# Nanobody substitutions against a Campylobacterales acylphosphatase

Target acylphosphatase: MTLHILISGVVQGVGYRNFAQKKARELEITGSIRNLEDFRVEVYASAADMEFLNAFVSLLKIGPERARVDTVQTKIIPPKAFQDFVILRD

Starting nanobody (sequential numbering): EVQLVESGGGLVQPGRSLTLSCAASGFTVSDYAMGWYRQAPGKQRELVALIAGGLTNYADSVKGRFTISRDNAKNSIYLQMNSLRPEDTALYYCAKDRTPLLSLITSAYFYWGQGTQVTVSS

Structure prediction before any mutation:
């Protein structure tokens, strides 16, 4: 199962992508995360079990200490395969 | 009405243990992601532990020392804190995700309790 996730708030330049990558690896979530030009953060998250994805989304709502997370929108998309959870620079 | 009531805080010496309790009412704890946060003076709240369904996750600073658990019969969550250190001194809050587990549309907001103080000092 794969989720497409869009996150808004004070979420860029606050260690958000590193926080997310670390938590994803702890939960065996694969996918990617990147900063968008409109100041949102975009996440793709894949796991075999929705329970793992729910835990990961709960952590994304929290974010690191310096972040303020305002909204988290999720959508189920067709499954995608990822090898790890990677930070995309673009 | 959603209520979260924390208890079990106190003053303890380094190396000792405490168990925090959070009694919940107005909802079923197993239907939501639940967690413990802490806030030290002059710092922002930080996640300590999360329980969501059968899964747990911990902050690095407490991993191996703290354990979150859930008792569905008592509609409560707990934080067992072992090997306490002075840097664990903080106000500890119980937190509930506003949206149920398995929900695909979600909000970034949590409900919070009033907190229970943990002070670790010689």
């Amino acid at each position: 199962m794969t989720l497409h996730i869009l996150i808004s708030g004070v979420v860029q330049g606050v260690g958000y992508r590193n926080f997310a990558q670390k938590k994803a690896r702890e939960l065996e979530i694969t996918g990617s995360i990147r900063n968008l030009e409109d100041f949102r953060v975009e996440v793709y998250a894949s796991a075999a079990d929705m329970e793992f994805l729910n835990a990961f989304v709960s952590l994304l709502k929290i974010g690191p200490e310096r972040a303020r997370v305002d909204t988290v929108q999720t959508k189920i998309i067709p499954p995608k395969a990822f090898q790890d959870f990677v930070i995309l620079r673009d | 009405e959603v209520q979260l009531v924390e208890s079990g805080g106190g003053l303890v010496q380094p190396g000792r243990s405490l168990t925090l309790s959070c009694a919940a009412s107005g909802f079923t704890v197993s239907d939501y992601a639940m967690g413990w946060y802490r806030q030290a003076p002059g710092k922002q709240r930080e996640l300590v532990a999360l329980i969501a369904g059968g899964l747990t996750n911990y902050a690095d600073s407490v991993k191996g020392r703290f354990t979150i658990s859930r008792d569905n019969a008592k509609n409560s969550i707990y934080l067992q804190m072992n090997s306490l250190r002075p840097e664990d001194t903080a106000l500890y809050y119980c937190a509930k995700d506003r949206t149920p587990l398995l929900s695909l549309i979600t909000s970034a907001y949590f409900y919070w309790g009033q907190g229970t103080q943990v002070t670790v000092s010689s």

All structures and outcomes here come from computation, not from experiment.

## Trial 1: p.Leu104Glu

Problem: Does p.Leu104Glu, in the binder's CDR3 loop, weaken or strengthen predicted binding?

Solution: Neither; predicted binding is steady, and the starting design remains the current lead. Glutamate gives up leucine's packing against target Met50 and Ile76 but still hydrogen-bonds to target Thr74 through its backbone, suggesting that the packing is dispensable.

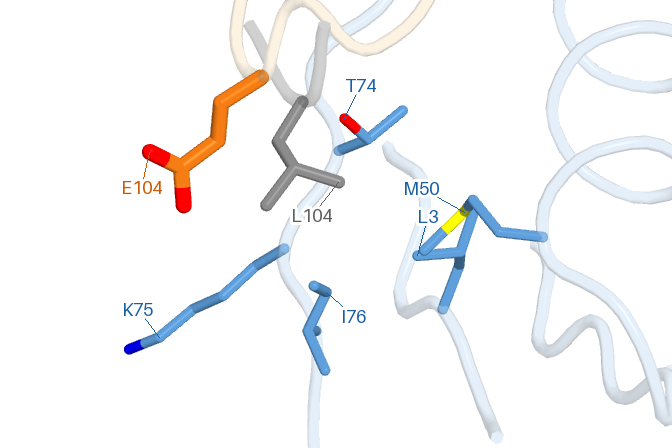
The p.Leu104Glu site, with the old side chain in gray, the new in orange, and target residues including Met50, Thr74 and Ile76 in blue. Dashes in these pictures mark polar contacts in a single prediction; the discussion ignores those that don't recur across predictions.

## Trial 2: p.Asp97Trp

Problem: Is the CDR3 variant p.Asp97Trp predicted to be a poorer binder than the current lead?

Solution: Yes, it is predicted to be poorer and is dropped. Binder Asp97 hydrogen-bonds to target Ser58 and forms a salt bridge with target Lys61. Tryptophan cannot be placed reliably, but losing that charge pair is a plausible cause.

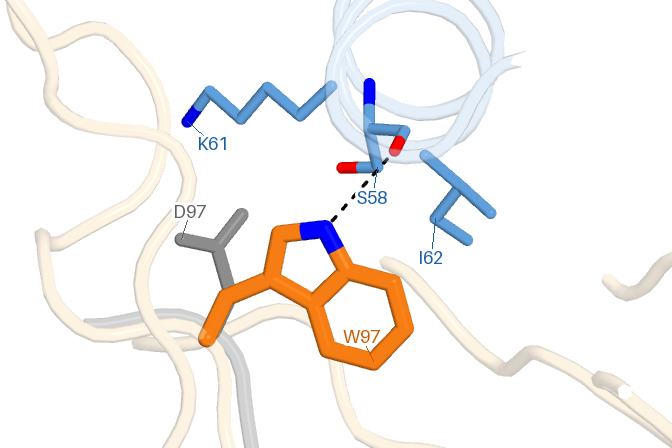
The p.Asp97Trp site with target Ser58, Lys61 and Ile62.

## Trial 3: p.Leu104Met

Problem: True or false: p.Leu104Met, in CDR3, weakens predicted binding.

Solution: False; predicted binding barely shifts, and leucine stays. Methionine rests against target Lys75 instead of Met50 and Ile76, while backbone bonding to target Thr74 persists.

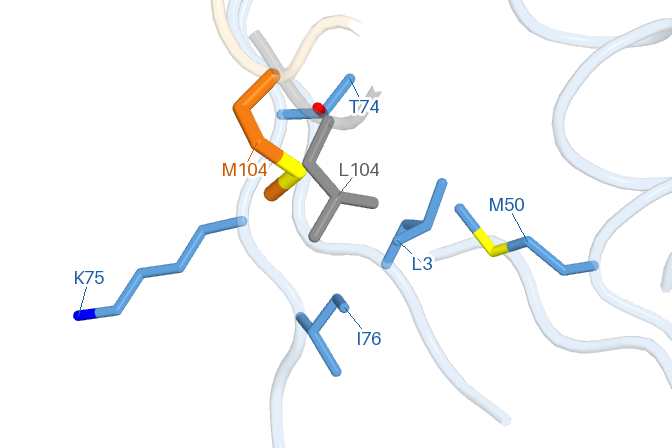
The p.Leu104Met site with target Met50, Thr74, Lys75 and Ile76.

## Trial 4: p.Leu104Gln

Problem: Does p.Leu104Gln weaken or strengthen modelled binding?

Solution: Neither; modelled binding holds, and leucine again stays. Glutamine loses the hydrophobic packing and keeps the backbone link to target Thr74. Charged, nonpolar and polar replacements all fare alike, so this position probably works through its main chain.

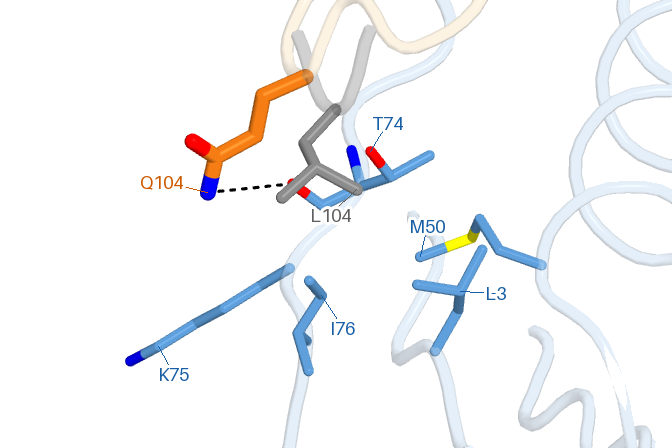
The p.Leu104Gln site with target Met50, Thr74 and Ile76.

## Trial 5: p.Leu50Arg

Problem: Is the CDR2 variant p.Leu50Arg expected to bind more poorly than the current lead?

Solution: Yes, poorer binding is expected, and it is set aside. Binder Leu50 lies against Ser58 and Leu59 on a target helix. The arginine model is too uncertain to interpret, though a long, charged side chain may fit this patch badly.

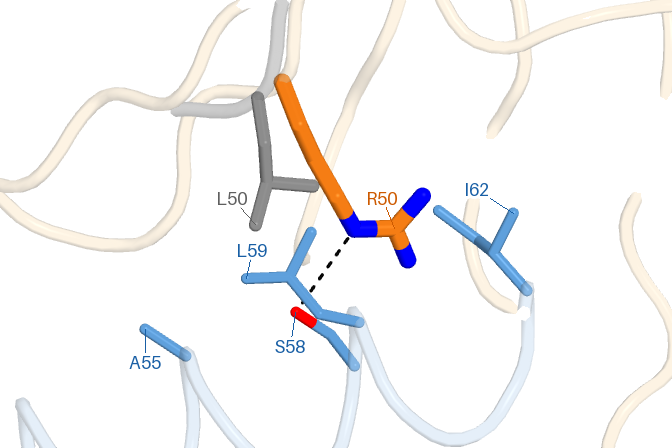
The p.Leu50Arg site with target Ala55, Ser58, Leu59 and Ile62.

## Trial 6: p.Ser103Val

Problem: True or false: p.Ser103Val, in CDR3, lowers computed affinity.

Solution: False; computed affinity hardly moves, and serine stays. Serine only grazes target Asn54 and valine finds no consistent partner, so little seems to be at stake.

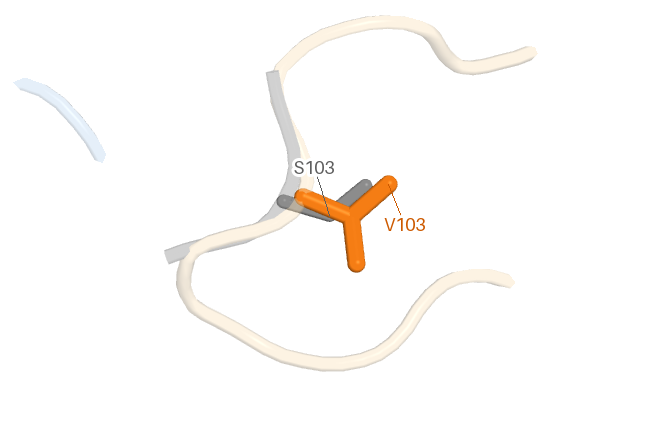
The p.Ser103Val site, with no target residue near enough to draw.

## Trial 7: p.Ser107Gln

Problem: Does p.Ser107Gln, in CDR3, weaken or strengthen predicted binding?

Solution: Neither; the prediction is steady, and serine is retained. Its backbone hydrogen bond to target Lys61 gives way to glancing contacts with target Lys61 and Asp70. Binder Thr106 also loses its bond to Lys61 and its packing against target Val72. The contacts do not explain why these losses are tolerated.

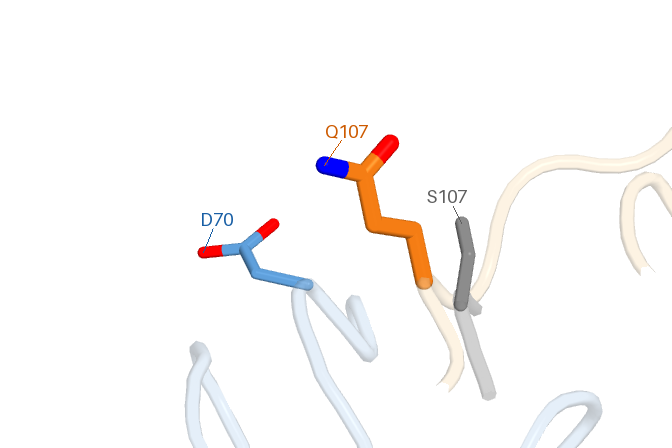
The p.Ser107Gln site with target Asp70.

## Trial 8: p.Leu55Ile

Problem: Is the CDR2 variant p.Leu55Ile predicted to be a poorer binder than the current lead?

Solution: No, it is predicted to bind better and becomes the current lead. Isoleucine keeps leucine's contacts with target Glu51 and Phe52 and adds target Ala55, although binder Thr106 loses its packing against target Val72. Branching closer to the backbone may fit this helical surface more snugly.

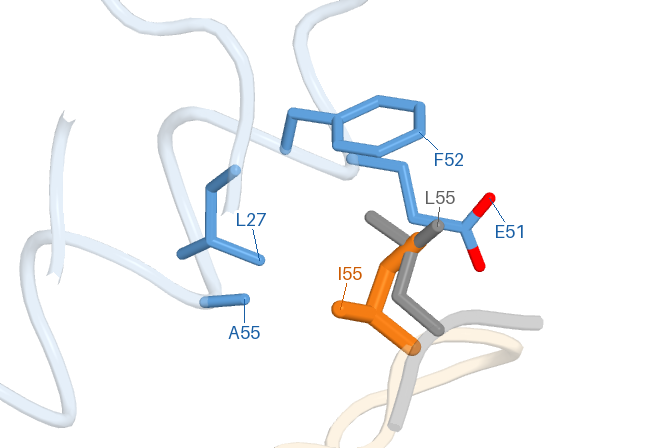
The p.Leu55Ile site with target Glu51, Phe52 and Ala55.

## Trial 9: p.Ala108Gly

Problem: True or false: p.Ala108Gly, in CDR3, weakens modelled binding.

Solution: False, modelled binding strengthens, and Gly108 joins Ile55 in the current lead. Alanine touches target Lys61 and Val69 and bonds backbone to backbone with target Asp70; glycine bonds to the Val69 backbone instead. Binder Tyr109 gains a hydrogen bond to Asp70, and binder Thr106 again packs against target Val72. Removing the methyl group probably lets the loop settle along the target strand.

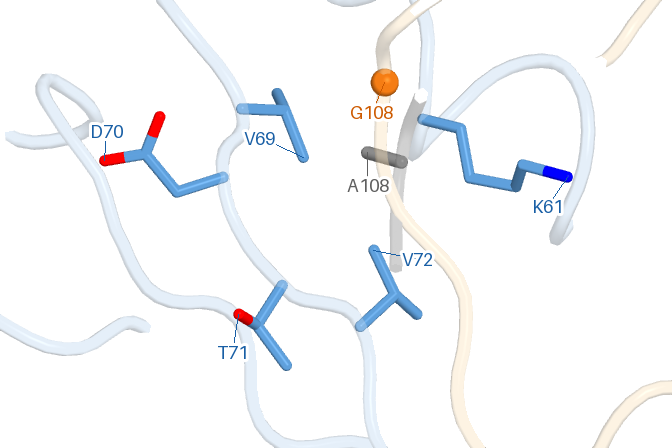
The p.Ala108Gly site with target Lys61, Val69, Asp70 and Val72.

## Trial 10: p.Gly108Tyr

Problem: Does p.Gly108Tyr weaken or strengthen predicted binding?

Solution: It greatly weakens predicted binding, so glycine stays. Tyrosine leans on target Asp70, but the backbone bond to target Val69 disappears, as do the hydrogen bonds from binder Thr106 to target Lys61 and binder Tyr109 to Asp70. The ring likely displaces the loop.

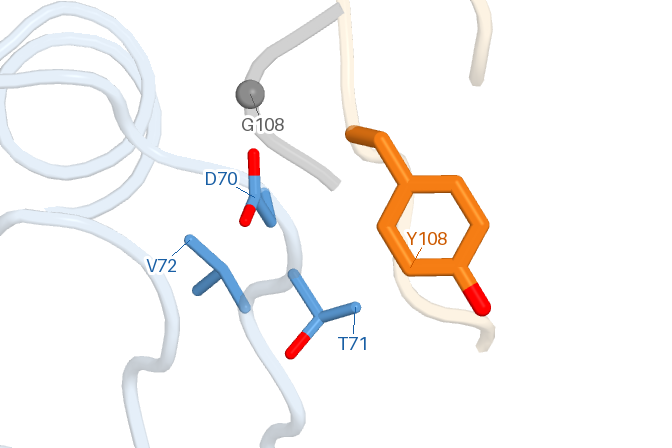
The p.Gly108Tyr site with target Asp70, Thr71 and Val72, the old binder overlaid on the new pose.

## Trial 11: p.Thr106Val

Problem: Is the CDR3 variant p.Thr106Val expected to bind more poorly than the current lead?

Solution: Yes, far poorer binding is expected, and threonine stays. Valine preserves packing against target Lys61 and Val72 but loses the hydrogen bond to the former and backbone pairing with the latter. Binder Gly108 also loses its bond to target Val69. Since valine essentially swaps a hydroxyl for a methyl, that hydroxyl probably helps position the loop.

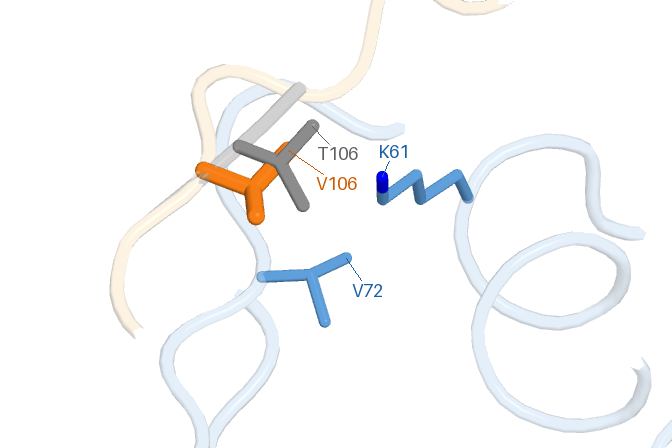
The p.Thr106Val site with target Lys61 and Val72.

## Trial 12: p.Ser107Ile

Problem: True or false: p.Ser107Ile lowers computed affinity.

Solution: True, computed affinity falls, and serine stays. Both residues only brush the target, but their neighbours change. Binder Gly108 and Tyr109 lose their bonds to target Val69 and Asp70, while binder Thr106 trades packing against target Val72 for a hydrogen bond to its backbone. Binder Asp97 gains packing against target Lys61, apparently too little to offset a disturbed loop.

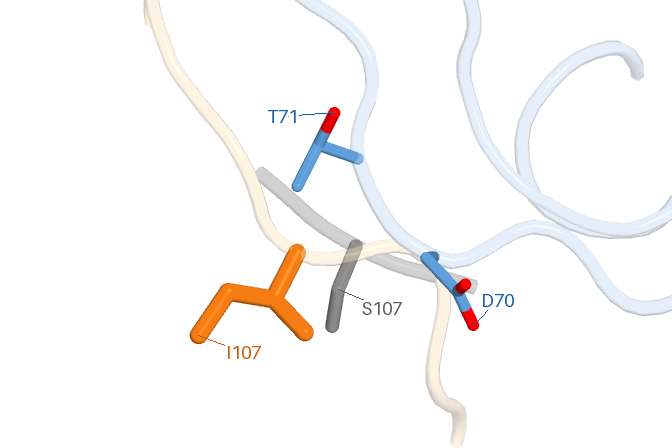
The p.Ser107Ile site with target Asp70 and Thr71.

## Trial 13: p.Ile105Met

Problem: Does p.Ile105Met, in CDR3, weaken or strengthen modelled binding?

Solution: Neither; modelled binding is level, and isoleucine remains. It skims target Thr71, Val72 and Gln73, whereas methionine packs against Gln73. Nonpolar contact with this polar residue seems to add little.

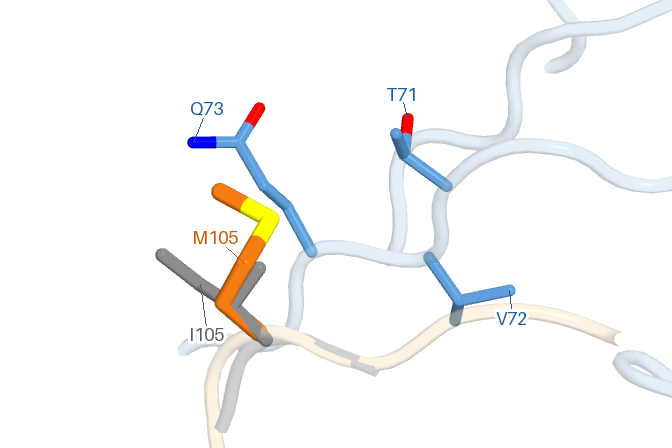
The p.Ile105Met site with target Thr71, Val72 and Gln73.

## Trial 14: p.Gly108Lys

Problem: Is the p.Gly108Lys variant predicted to be a poorer binder than the current lead?

Solution: Yes, it is predicted to be much poorer and is dropped. Lysine lies against target Asp70, and binder Leu104 gains contact with target Ile76, but the backbone bond to target Val69 and binder Tyr109's bond to Asp70 both vanish. As with tyrosine, bulk seems to be the obstacle, even with a complementary charge nearby.

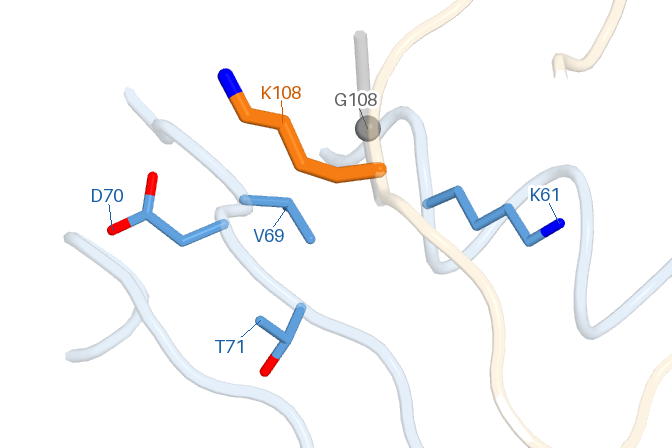
The p.Gly108Lys site with target Lys61, Val69 and Asp70.

## Trial 15: p.Asn57Trp

Problem: True or false: p.Asn57Trp, in CDR2, weakens predicted binding.

Solution: True, predicted binding becomes far weaker, so asparagine stays. Tryptophan keeps a hydrogen bond to target Glu26 and contact with target Leu59, but merely packs against target Lys23, to which asparagine hydrogen-bonds. Binder Lys63 loses its salt bridge to Glu26, and binder Thr99 its bond to target Lys61. A compact amide that both donates and accepts hydrogen bonds probably suits this charged patch better.

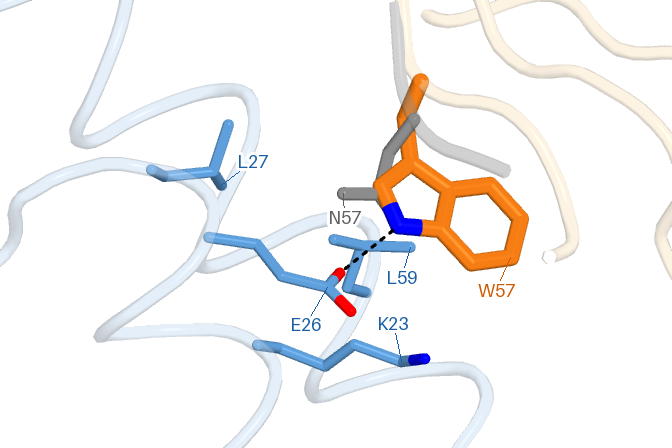
The p.Asn57Trp site with target Lys23, Glu26 and Leu59.

## Trial 16: p.Leu50Asp

Problem: Does p.Leu50Asp weaken or strengthen modelled binding?

Solution: It sharply weakens modelled binding and is not kept. Aspartate hydrogen-bonds to target Ser58 but gives up leucine's packing there and on target Leu59. Binder Tyr37 loses contact with target Ile62, and binder Asn57 and Thr99 lose bonds to target Glu26 and Lys61, respectively. With arginine also unfavorable, this site appears to prefer a nonpolar residue.

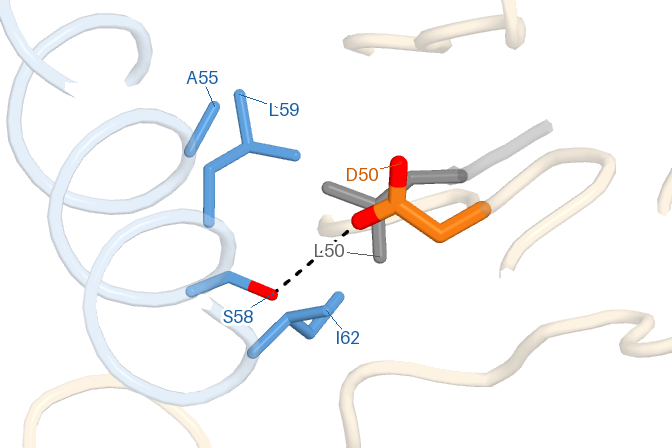
The p.Leu50Asp site with target Ser58, Leu59 and Ile62.

## Trial 17: p.Ile55Tyr

Problem: Is the p.Ile55Tyr variant expected to bind more poorly than the current lead?

Solution: Yes, much poorer binding is expected, and isoleucine stays. Tyrosine may be too large for isoleucine's place against target Glu51, Phe52 and Ala55, but there is no dependable structure to confirm this.

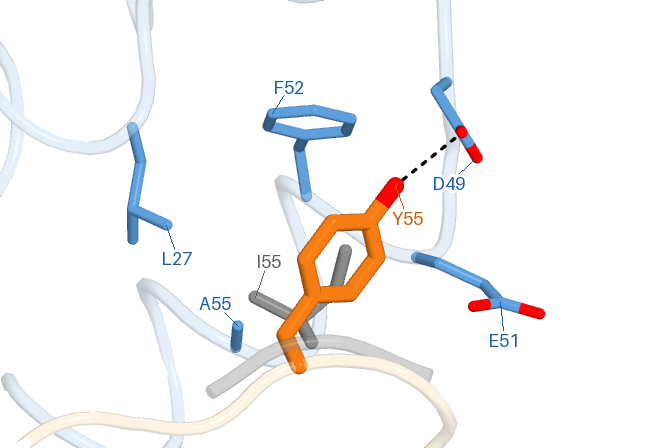
The p.Ile55Tyr site with target Leu27, Glu51, Phe52 and Ala55.

## Trial 18: p.Leu102Gly

Problem: True or false: p.Leu102Gly, in CDR3, lowers computed affinity.

Solution: False, computed affinity rises, and Gly102 enters the current lead. Leucine packs against target Asn54, which glycine scarcely reaches. Contacts do not explain the gain; glycine's backbone freedom may ease the loop's turn.

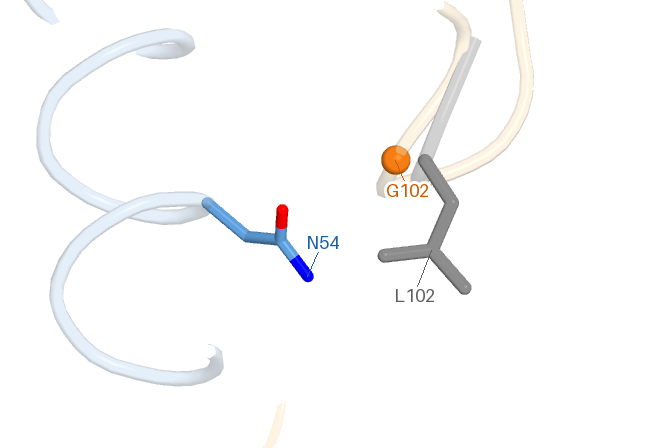
The p.Leu102Gly site with target Asn54.

## Trial 19: p.Thr106Phe

Problem: Does p.Thr106Phe weaken or strengthen predicted binding?

Solution: It greatly weakens predicted binding, so threonine remains. Phenylalanine adds packing against target Val57 and keeps backbone pairing with target Val72, but loses the hydrogen bond to target Lys61. Binder Gly108 and Tyr109 lose their bonds to target Val69 and Asp70. As with valine, packing seems unable to replace the hydroxyl's support of the loop.

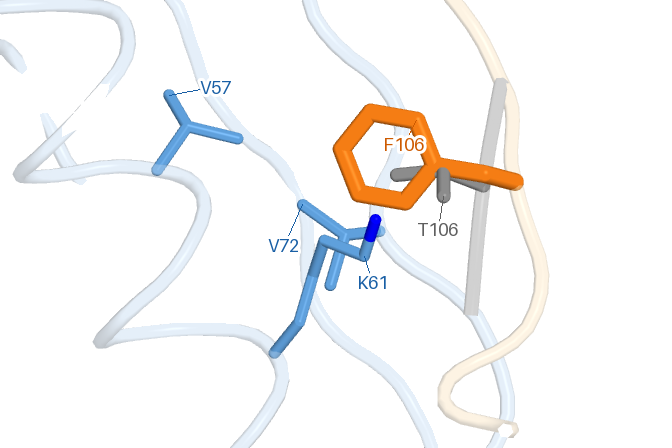
The p.Thr106Phe site with target Val57, Lys61 and Val72.

## The design with p.Leu55Ile, p.Leu102Gly and p.Ala108Gly

The best design overall carries these three substitutions and is predicted to bind far better than the start.

Final nanobody: EVQLVESGGGLVQPGRSLTLSCAASGFTVSDYAMGWYRQAPGKQRELVALIAGGITNYADSVKGRFTISRDNAKNSIYLQMNSLRPEDTALYYCAKDRTPLGSLITSGYFYWGQGTQVTVSS

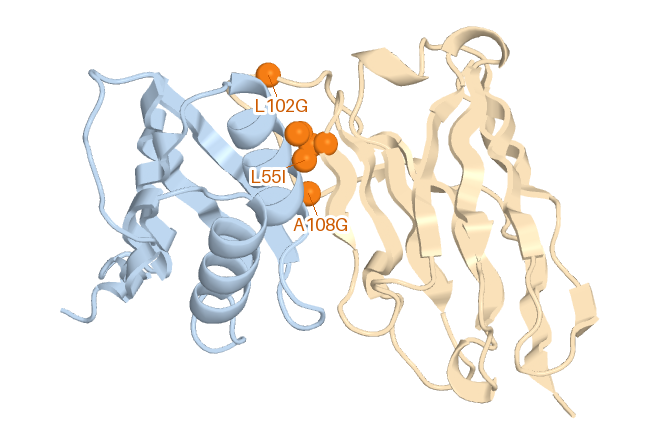
The whole complex, target in pale blue and binder in pale orange, with p.Leu55Ile, p.Leu102Gly and p.Ala108Gly as orange spheres.

## What this target wants from a binder

Against the target's helices, the predictions favor aliphatic side chains at binder Leu50 and Ile55, a small amide at binder Asn57 to bridge target Lys23 and Glu26, and an acid at binder Asp97 to pair with target Lys61. In the final model, binder Tyr37, Leu47 and Phe110 also gather around target Ile62, though no trial varies them.

Along the target's strand, the predictions favor CDR3 backbone pairing from binder positions 104, 106 and 108 to target Thr74, Val72 and Val69. Threonine is preferred at 106 and glycine at 108, as is glycine earlier in the loop at 102. Binder positions 103 to 105 tolerate the substitutions tried.

The predictions argue against charge at binder position 50, large aromatic rings at 55, 57 and 97, loss of the hydroxyl at 106, isoleucine at 107, and bulk at 108.